# Redesigning a three-helix minibinder for a TACK-group KH domain

The target is a K Homology (KH) domain-containing protein from the TACK group of archaea.

Target sequence: MSEKNVSGRLPVPFDQSKIGLLIGKDGTNKARLEEAFNVKIEVKPEEGIVYVEPREGATLYNVYVAEKALKALSIGFSIDDVLLLKDDVYDLEIIDLGEVAKNREDLLRIKARVIGTGGRFKKALEDMTGAKIAVGEKQIGIIGDFEQNKLIKDALTRLIAGQSHQAVMKFLERYSFELKRRRMELWERIQGM

Starting binder, 63 residues: MKKLSDEEFDELADFYARFLVDHGILRPRRAYSFGRYAAEYLRERGKDTFEDFDEIIRDFVGF

Backbone model:
């Protein structure tokens, strides 16, 4: 007989162009999100709004995480990447390009530099760090653990400030190599016990 | 129950976030982000007491 702590549905602004991704073939993506986060998701495509409501036994925390997942989807992450957010080891970081770009031309320049020819620079960043990156209209999203997100933010800051792709990659190679080396050294000590 | 100012509410959010971190329930960034989210959720609904916030946290941790 206890009154539910969270009542009603919360509106979440959502990119209309990503509604198809949210719902998925035969509604399967929406169902996966609802199950993973223990929420109900109601889509209002005409308004560019999605509503989130906790399911039985869920709390405001479930709604909070689901909203974060929907923000990530709206930026352009895949369903699989967004589902990582269920685990609080991972988190979504957002760089608002409207706050860092001088104008629209600069915004397009930054996006193009992050993606790189054929998407190769973005993929190199992801491969080097283990983080997932999405380049949206006015935002860049990062999903990873604390260290992964820090590395990508540092790399993107350097890139936005005008450093070359080569300089940014050399920075990441040195930092990533040191982390891999320390993890390998730890693993070897555990194995030799 | 006792109404809290916006500043007191933000301080309470930080207190509960620290509690979640200290007990290994959430990692720091997630805990503080959730605390701020919960505070804003309550403020938008005119809820501003200690008990309002405490209920959110108790529901989450299962006490």
């Amino acid at each position: 007989m206890s009154e539910k702590n969270v009542s009603g549905r919360l509106p979440v602004p959502f990119d209309q162009s990503k509604i198809g991704l949210l719902i998925g073939k035969d509604g399967t993506n929406k169902a996966r999100l609802e199950e993973a986060f223990n929420v109900k998701i109601e889509v209002k495509p005409e308004e560019g709004i999605v509503y989130v409501e906790p399911r039985e036994g869920a709390t405001l925390y479930n709604v909070y995480v689901a909203e974060k997942a929907l923000k990530a989807l709206s930026i352009g992450f895949s369903i699989d990447d967004v589902l990582l957010l269920k685990d609080d080891v991972y988190d979504l970081e957002i760089i608002d390009l409207g706050e860092v770009a001088k104008n629209r031309e600069d915004l397009l320049r930054i996006k193009a530099r992050v993606i790189g020819t054929g998407g190769r620079f973005k993929k190199a960043l992801e491969d080097m760090t283990g983080a997932k990156i999405a380049v949206g209209e006015k935002q860049i999203g990062i999903i990873g653990d604390f260290e992964q997100n820090k590395l990508i933010k540092d790399a993107l800051t350097r890139l936005i400030a005008g450093q070359s792709h080569q300089a940014v990659m050399k920075f990441l190679e040195r930092y990533s190599f040191e982390l891999k080396r320390r993890r390998m050294e730890l693993w070897e000590r555990i194995q030799g016990m | 129950m006792k109404k809290l100012s916006d500043e007191e509410f933000d301080e309470l959010a930080d207190f509960y976030a620290r509690f979640l971190v200290d007990h290994g329930i959430l990692r720091p960034r997630r805990a503080y982000s959730f605390g701020r989210y919960a505070a804003e959720y309550l403020r938008e609904r005119g809820k501003d007491t200690f008990e309002d916030f405490d209920e959110i946290i108790r529901d989450f941790v299962g006490f």

Every structure here was modelled, and whether a change strengthened, weakened or preserved binding was also judged by computation, not measured in a laboratory.

## 1. R30K/Y37A/F60Y

The first mutant changed two positions on the binder's helix 2 and one on helix 3. R30 hydrogen-bonded to the target's Y61 and to the backbone of L85 and Y90, formed a salt bridge with D91, and packed against Y61, Y64 and D88, although it also sat near the like-charged K68. Y37 packed on L60 and Y64 and hydrogen-bonded to E67. F60 rested on Y61.

This mutant was expected to be a much weaker binder than the starting design, which stayed the best so far. The model no longer placed the mutant on the target with confidence, so no new contacts can be described. Alanine lacks both the ring and the hydroxyl of Y37, which may have contributed, but the three substitutions were not separated.

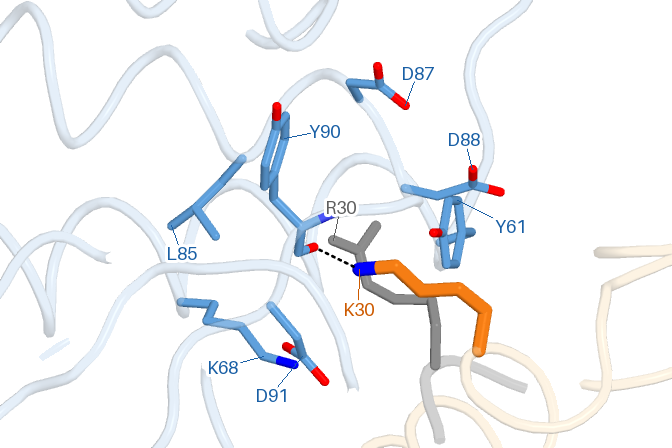
R30K in close-up, with the old side chain in gray, the new one in orange, and target residues including Y61, K68, L85, D88 and D91 in blue. Dashes in these pictures mark polar contacts in a single prediction; the text counts only contacts that most of the models share.

## 2. R29Q/R30Q

The next mutant replaced two neighboring arginines on the starting design's helix 2. R29 formed a salt bridge with the target's E93, while R30 made the broad set of contacts described above, reaching Y61, Y64, L85, D88, Y90 and D91.

It scored far below the starting design, and its predicted placement was too uncertain to read contacts from. Glutamine is polar but shorter than arginine and uncharged, so it probably could not replace everything R30 did. How much the change at position 29 mattered is unclear.

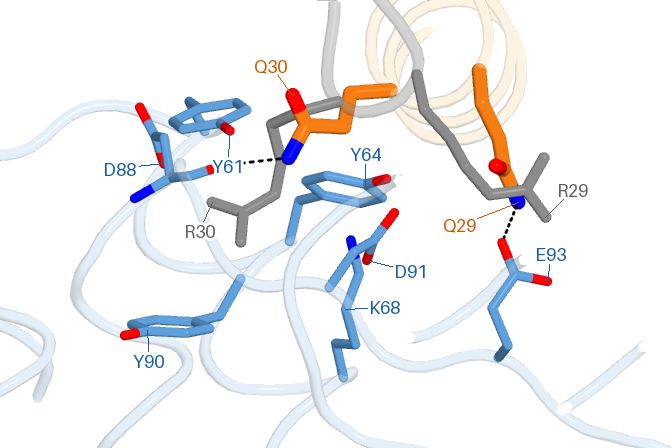
R29Q and R30Q in close-up, with target residues including Y61, Y64, D88, D91 and E93.

## 3. F34I/E55H

Here one substitution fell on helix 2 and the other on helix 3, again starting from the original design. F34 packed against L60, Y61 and Y64, a largely aromatic patch on one of the target's helices. E55 lay against N5.

The pair was expected to hurt binding badly, and the model found no reliable placement for the mutant. Isoleucine is greasy but has no aromatic ring, so it may have been a poor partner for the two tyrosines. E55H changed at the same time, however, and could share the blame.

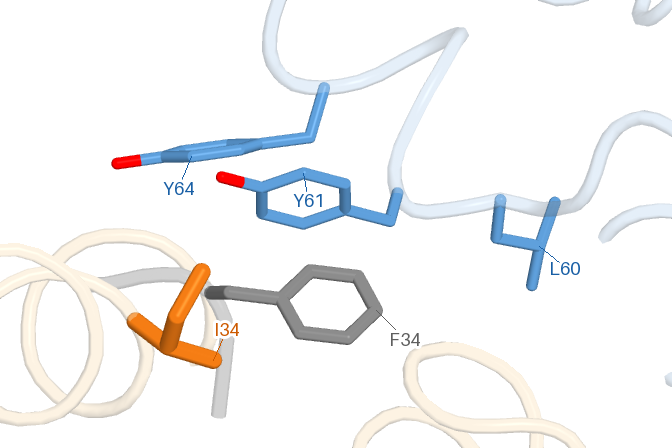
F34I in close-up, with target residues L60, Y61 and Y64.

## 4. R27S/R29Y

This mutant changed a loop residue and the first of the two helix 2 arginines. R27 packed on D88 and V89, and its backbone hydrogen-bonded to D88. R29 had its salt bridge with E93.

The mutant scored above the starting design and became the best design so far, so both substitutions were carried forward. S27 kept the backbone hydrogen bond and the packing, and its side chain added a hydrogen bond to the backbone of D88. Y29 gave up the salt bridge but packed on Y90, D91, D145 and F146, and hydrogen-bonded to E93 and N149.

Nearby, R30 gained a hydrogen bond to the backbone of D87, S33 gained one to D91, and the backbone of F34 gained one to Y64. Some packing was lost: S33 on Y64, F34 on L60, and Y41 on L10. A likely reason for the gain is that tyrosine offers both a broad ring and a polar hydroxyl, although the contribution of R27S was not isolated.

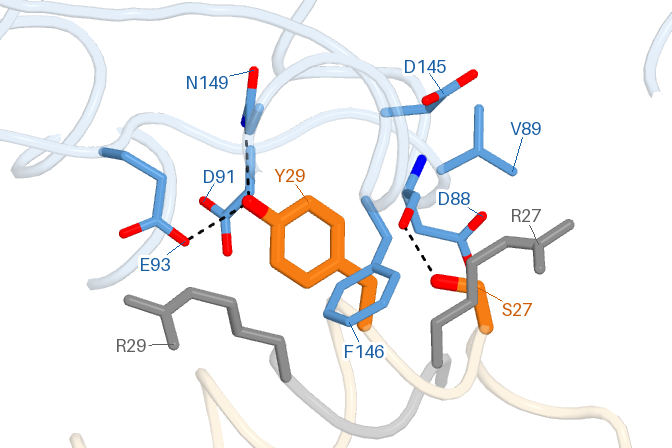
R27S and R29Y in close-up, with target residues including D88, V89, E93, F146 and N149.

## 5. E44A/D59Q

Two acidic residues were replaced next. E44, on helix 2, had no lasting contact with the target. D59, on helix 3, packed on T59.

Against the best design so far, the mutant was expected to be a far weaker binder. A44 still touched nothing consistently, and Q59 made only slight contact with V6 and T59. Those small changes do not account for so large a drop, and the contacts offer no better explanation.

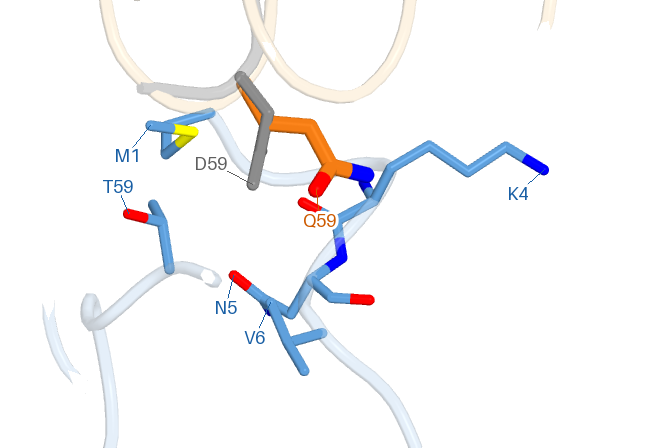
D59Q in close-up, with target residues including N5, V6 and T59.

## 6. F9L/D52S/D59Q

D59Q was tried again, this time with F9L on helix 1 and D52S on helix 3. Neither F9 nor D52 had a steady contact with the target, and D59 again packed on T59.

This combination was expected to help: it scored above the best design so far and took its place, with all three substitutions carried forward. The contacts do not show why. L9 and S52 remained clear of the target, and Q59 only grazed T59. D59Q had now appeared in one mutant that fell and one that rose, so its effect depended on its companions or was outweighed by them.

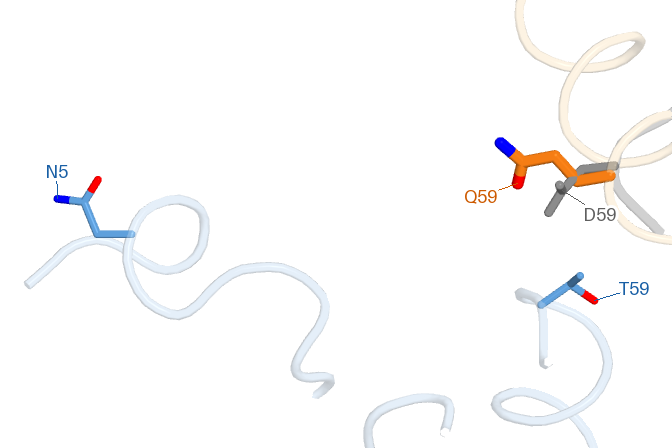
D59Q in close-up, with target residues N5 and T59.

## 7. H23N/S27R/Y37S

This mutant returned position 27 to arginine and changed two other sites. H23, on helix 1, had no steady contact with the target. S27 hydrogen-bonded to D88 through both its backbone and its side chain, and packed on D88 and V89. Y37 packed on L60 and Y64 and hydrogen-bonded to E67.

It scored far below the best design so far. R27 formed salt bridges with D87 and D88, and R30 gained one with D91, yet these apparent gains did not rescue the design. S37 kept contact with Y64 but lost L60 and E67, while R30 no longer packed on Y64, nor Y41 on L60. Serine's small side chain leaves much less surface for packing than tyrosine's, a plausible part of the loss.

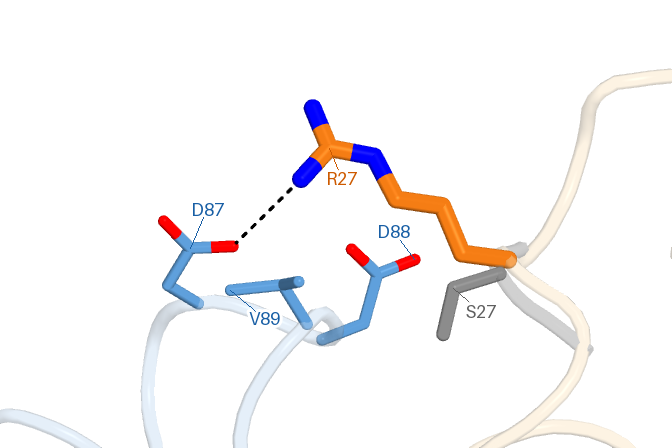
S27R in close-up, with target residues D87, D88 and V89.

## 8. R30W/Y37F

Both substitutions were on helix 2. In the best design so far, R30 hydrogen-bonded to Y61 and to the backbone of L85, D87 and Y90, and packed on Y61, Y64 and D88. Y37 still combined packing on L60 and Y64 with a hydrogen bond to E67.

The mutant was expected to bind much more weakly, and its position on the target could not be modelled confidently. Tryptophan is large and aromatic but uncharged, with far less capacity for hydrogen bonding than arginine, which may be why it was a poor substitute. Phenylalanine at 37 also removed a hydroxyl, so the fault cannot be assigned to one site.

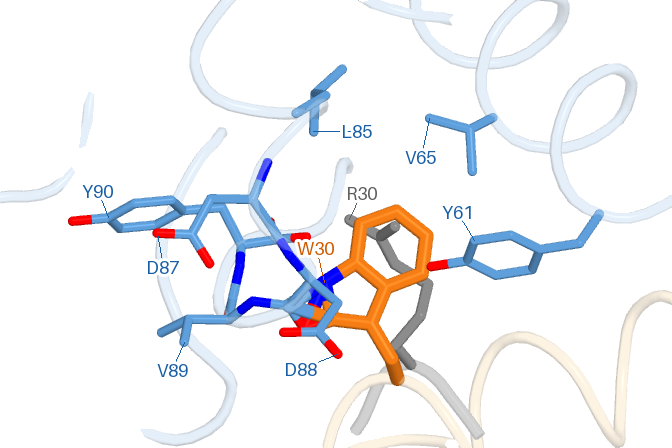
R30W in close-up, with target residues including Y61, L85, D87, D88 and Y90.

## 9. F34H/R45Y

Two more helix 2 residues changed here. F34 packed on Y61 and Y64, and its backbone hydrogen-bonded to Y64. R45 made only marginal contact with L10.

The prediction was a large loss relative to the best design so far, with no dependable pose. Histidine keeps an aromatic ring, but a smaller and more polar one, which may suit the tyrosine patch less well than phenylalanine. R45Y remains a possible contributor.

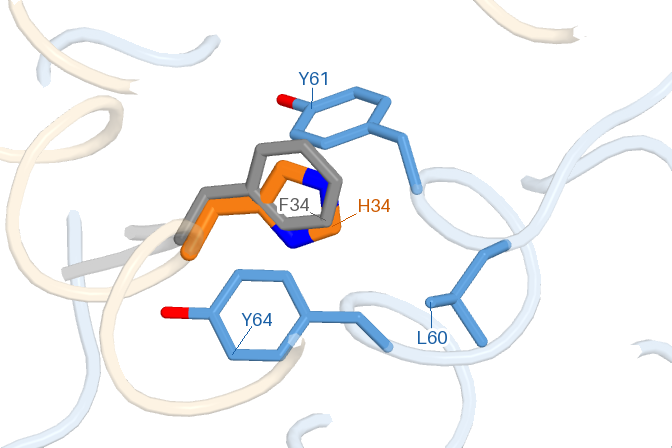
F34H in close-up, with target residues L60, Y61 and Y64.

## 10. S33Y/F34E/I56F

This mutant altered two adjacent residues on helix 2 and one on helix 3. S33 hydrogen-bonded to Y64 and D91, F34 held its place against Y61 and Y64, and I56 packed on L60.

It scored far below the best design so far, and the model could not settle on how it would sit against the target. Glutamate puts a negative charge where a nonpolar ring had packed, a likely problem. The larger side chains at 33 and 56 may also have mattered, but they were not tested alone.

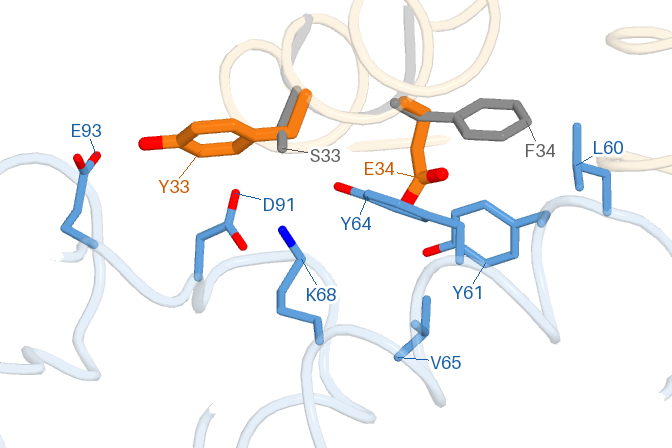
S33Y and F34E in close-up, laid onto the earlier design's pose, with target residues including L60, Y61, Y64 and D91.

## 11. R30K/Y41W/F60Y

Lysine was tried at position 30 again, now with different companions. R30 had its hydrogen bonds to Y61 and to the backbone of L85, D87 and Y90, as well as its packing. Y41 packed on L60, and F60 on Y61.

The mutant was expected to be a much weaker binder, but this time its pose could be read. W41 still packed on L60 and Y60 on Y61. K30 packed on D88 and D91 and hydrogen-bonded to the backbone of Y90, losing its other partners, and S27 lost its contacts with D88. Lysine keeps the positive charge but has fewer groups for hydrogen bonding, which fits the thinner network.

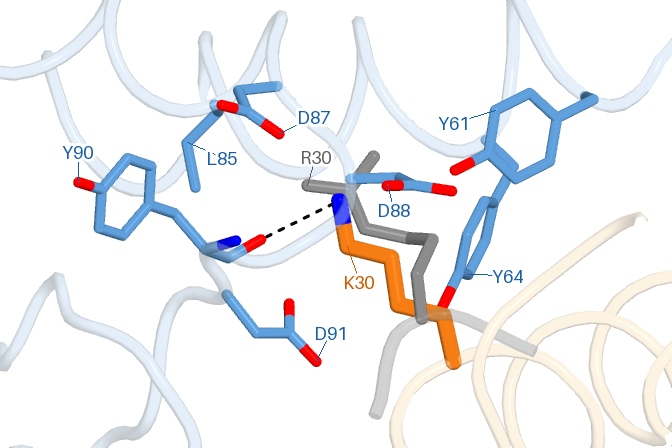
R30K in close-up, with target residues including Y61, Y64, L85, D87, D88 and D91.

## 12. Y29H/F34L/K47R

Two of these substitutions lay on helix 2 and one in a loop. Y29 packed on Y90, D91, D145 and F146 and hydrogen-bonded to E93 and N149. F34 packed on Y61 and Y64. K47 had no steady contact with the target.

Binding was predicted to suffer severely, and no trustworthy arrangement emerged. Both helix 2 substitutions reduced aromatic surface: histidine's ring is smaller than tyrosine's, and leucine has none. That is a reasonable suspicion, though not proof against either one.

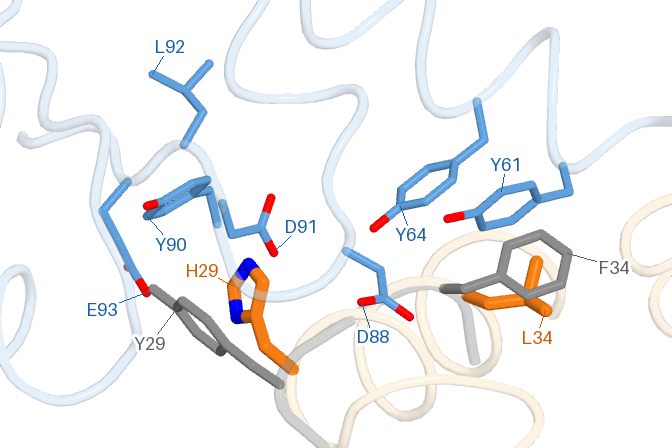
Y29H and F34L in close-up, laid onto the earlier design's pose, with target residues including Y61, Y64, Y90, D91 and E93.

## 13. R30Y/Y41F

This mutant placed a tyrosine at position 30 and removed the hydroxyl from Y41. R30 was still the hub linking Y61, Y64, L85, D87, D88 and Y90, while Y41 packed on L60.

It scored far below the best design so far, without a confident pose. Tyrosine can pack and form hydrogen bonds, but it lacks arginine's positive charge and its many hydrogen-bonding groups. That may explain the drop, with the caveat that Y41F was present too.

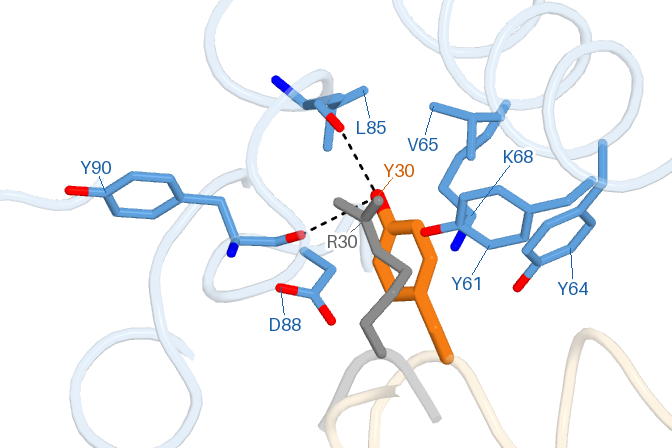
R30Y in close-up, with target residues including Y61, Y64, K68, L85 and D88.

## 14. F34L/I56Q/F60P

Three nonpolar residues were changed together. F34 packed on Y61 and Y64, I56 on L60, and F60 on Y61.

The mutant was expected to bind far less well, and its predicted placement was unreliable. Proline tends to disrupt helices, and position 60 lies in helix 3, so F60P may have done damage beyond the lost ring. F34L and I56Q also altered direct contacts, leaving the shares unknown.

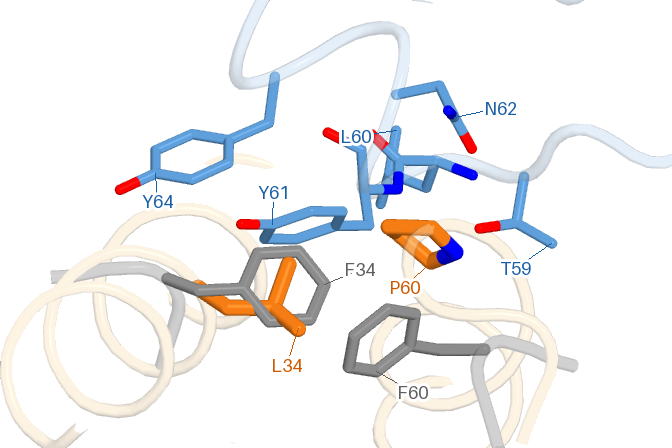
F34L and F60P in close-up, laid onto the earlier design's pose, with target residues including L60, Y61 and Y64.

## 15. L4F/K47F

Both substitutions were in loops, and neither L4 nor K47 had a steady contact with the target.

Even so, the mutant scored far below the best design so far. F4 and F47 also made no lasting contact, and R30 even gained a salt bridge with D91. Nothing in the contacts explains the fall.

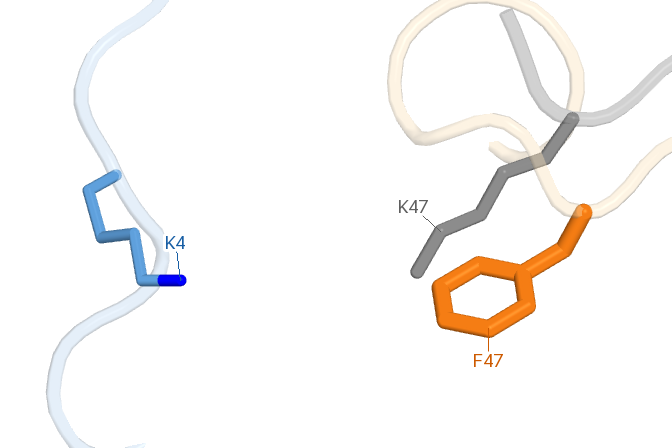
K47F in close-up, with target residue K4.

## 16. L26I/R30I/F60L

This mutant changed a loop residue and one residue on each of helices 2 and 3. L26 packed on Y61 and D88, F60 packed on Y61, and R30 made its usual set of hydrogen bonds and packing contacts.

It was expected to be a much weaker binder, with no confident pose. Isoleucine cannot replace arginine's charge or side-chain hydrogen bonds, a probable contributor. The effects of L26I and F60L cannot be told apart from it.

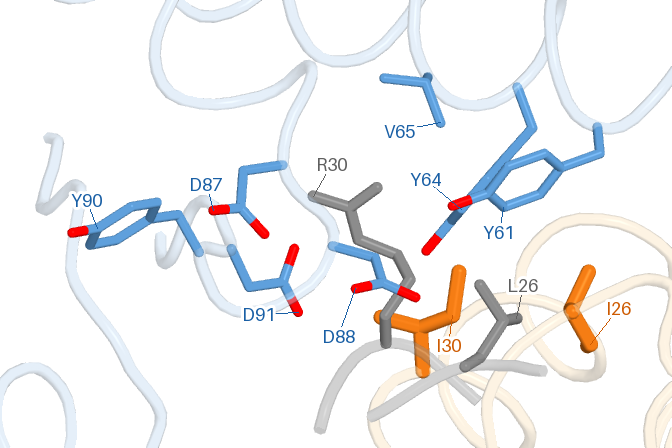
L26I and R30I in close-up, with target residues including Y61, Y64, D87, D88 and D91.

## The final design

The best design overall was the sixth mutant, which carried F9L/R27S/R29Y/D52S/D59Q relative to the start. It scored far above the starting design, and its modelled interface was confident.

Final sequence: MKKLSDEELDELADFYARFLVDHGILSPYRAYSFGRYAAEYLRERGKDTFESFDEIIRQFVGF

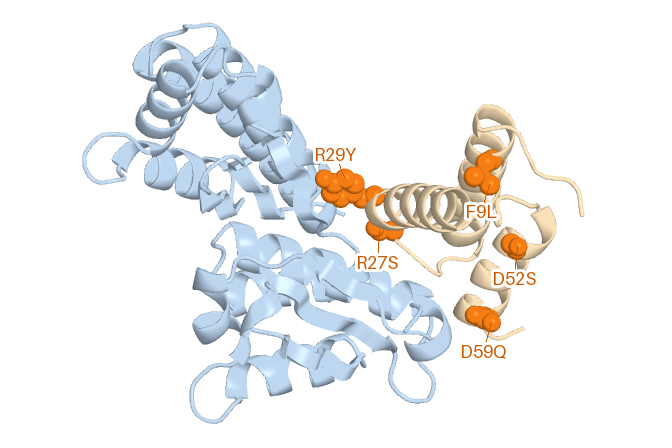
The whole final complex, with the target in pale blue, the binder in pale orange, and side chains that differ from the start as orange spheres.

## What this target wants from a binder

The predictions favor a binder whose helix 2 lies across two kinds of surface: the target's L60, Y61 and Y64, and the acidic, polar stretch from D87 to E93.

Position 30 is the clearest case for arginine. Lysine, glutamine, tryptophan, tyrosine and isoleucine all came with large predicted losses. Each had companions, so none is proven guilty alone, but the pattern suggests that charge or bulk by itself is not enough. Position 34 favors phenylalanine against Y61 and Y64; isoleucine, leucine, histidine and glutamate all appeared in mutants that fell far.

At position 29, tyrosine is favored for reaching Y90, D91, D145, F146, E93 and N149, while glutamine and histidine appeared only in losing combinations. Position 27 seems to suit a small polar serine beside D88. Arginine there could form salt bridges, yet the mutant that restored it did poorly, with Y37S as a confounding change.

Tyrosine is the safer choice at 37, where it joins packing on L60 and Y64 to a hydrogen bond with E67. Keeping L26, S33, Y41, I56 and F60 is also prudent, though the evidence is weaker because their substitutions always came with others. Y41W and F60Y preserved their packing in the one mutant where it could be seen.

What to avoid, on these predictions, is trading away R30's hydrogen bonds, placing a charge or a smaller side chain at 34, or putting proline at 60. Residues far from the interface deserve care as well: F9L/D52S/D59Q was expected to help and L4F/K47F to hurt, and contacts explained neither.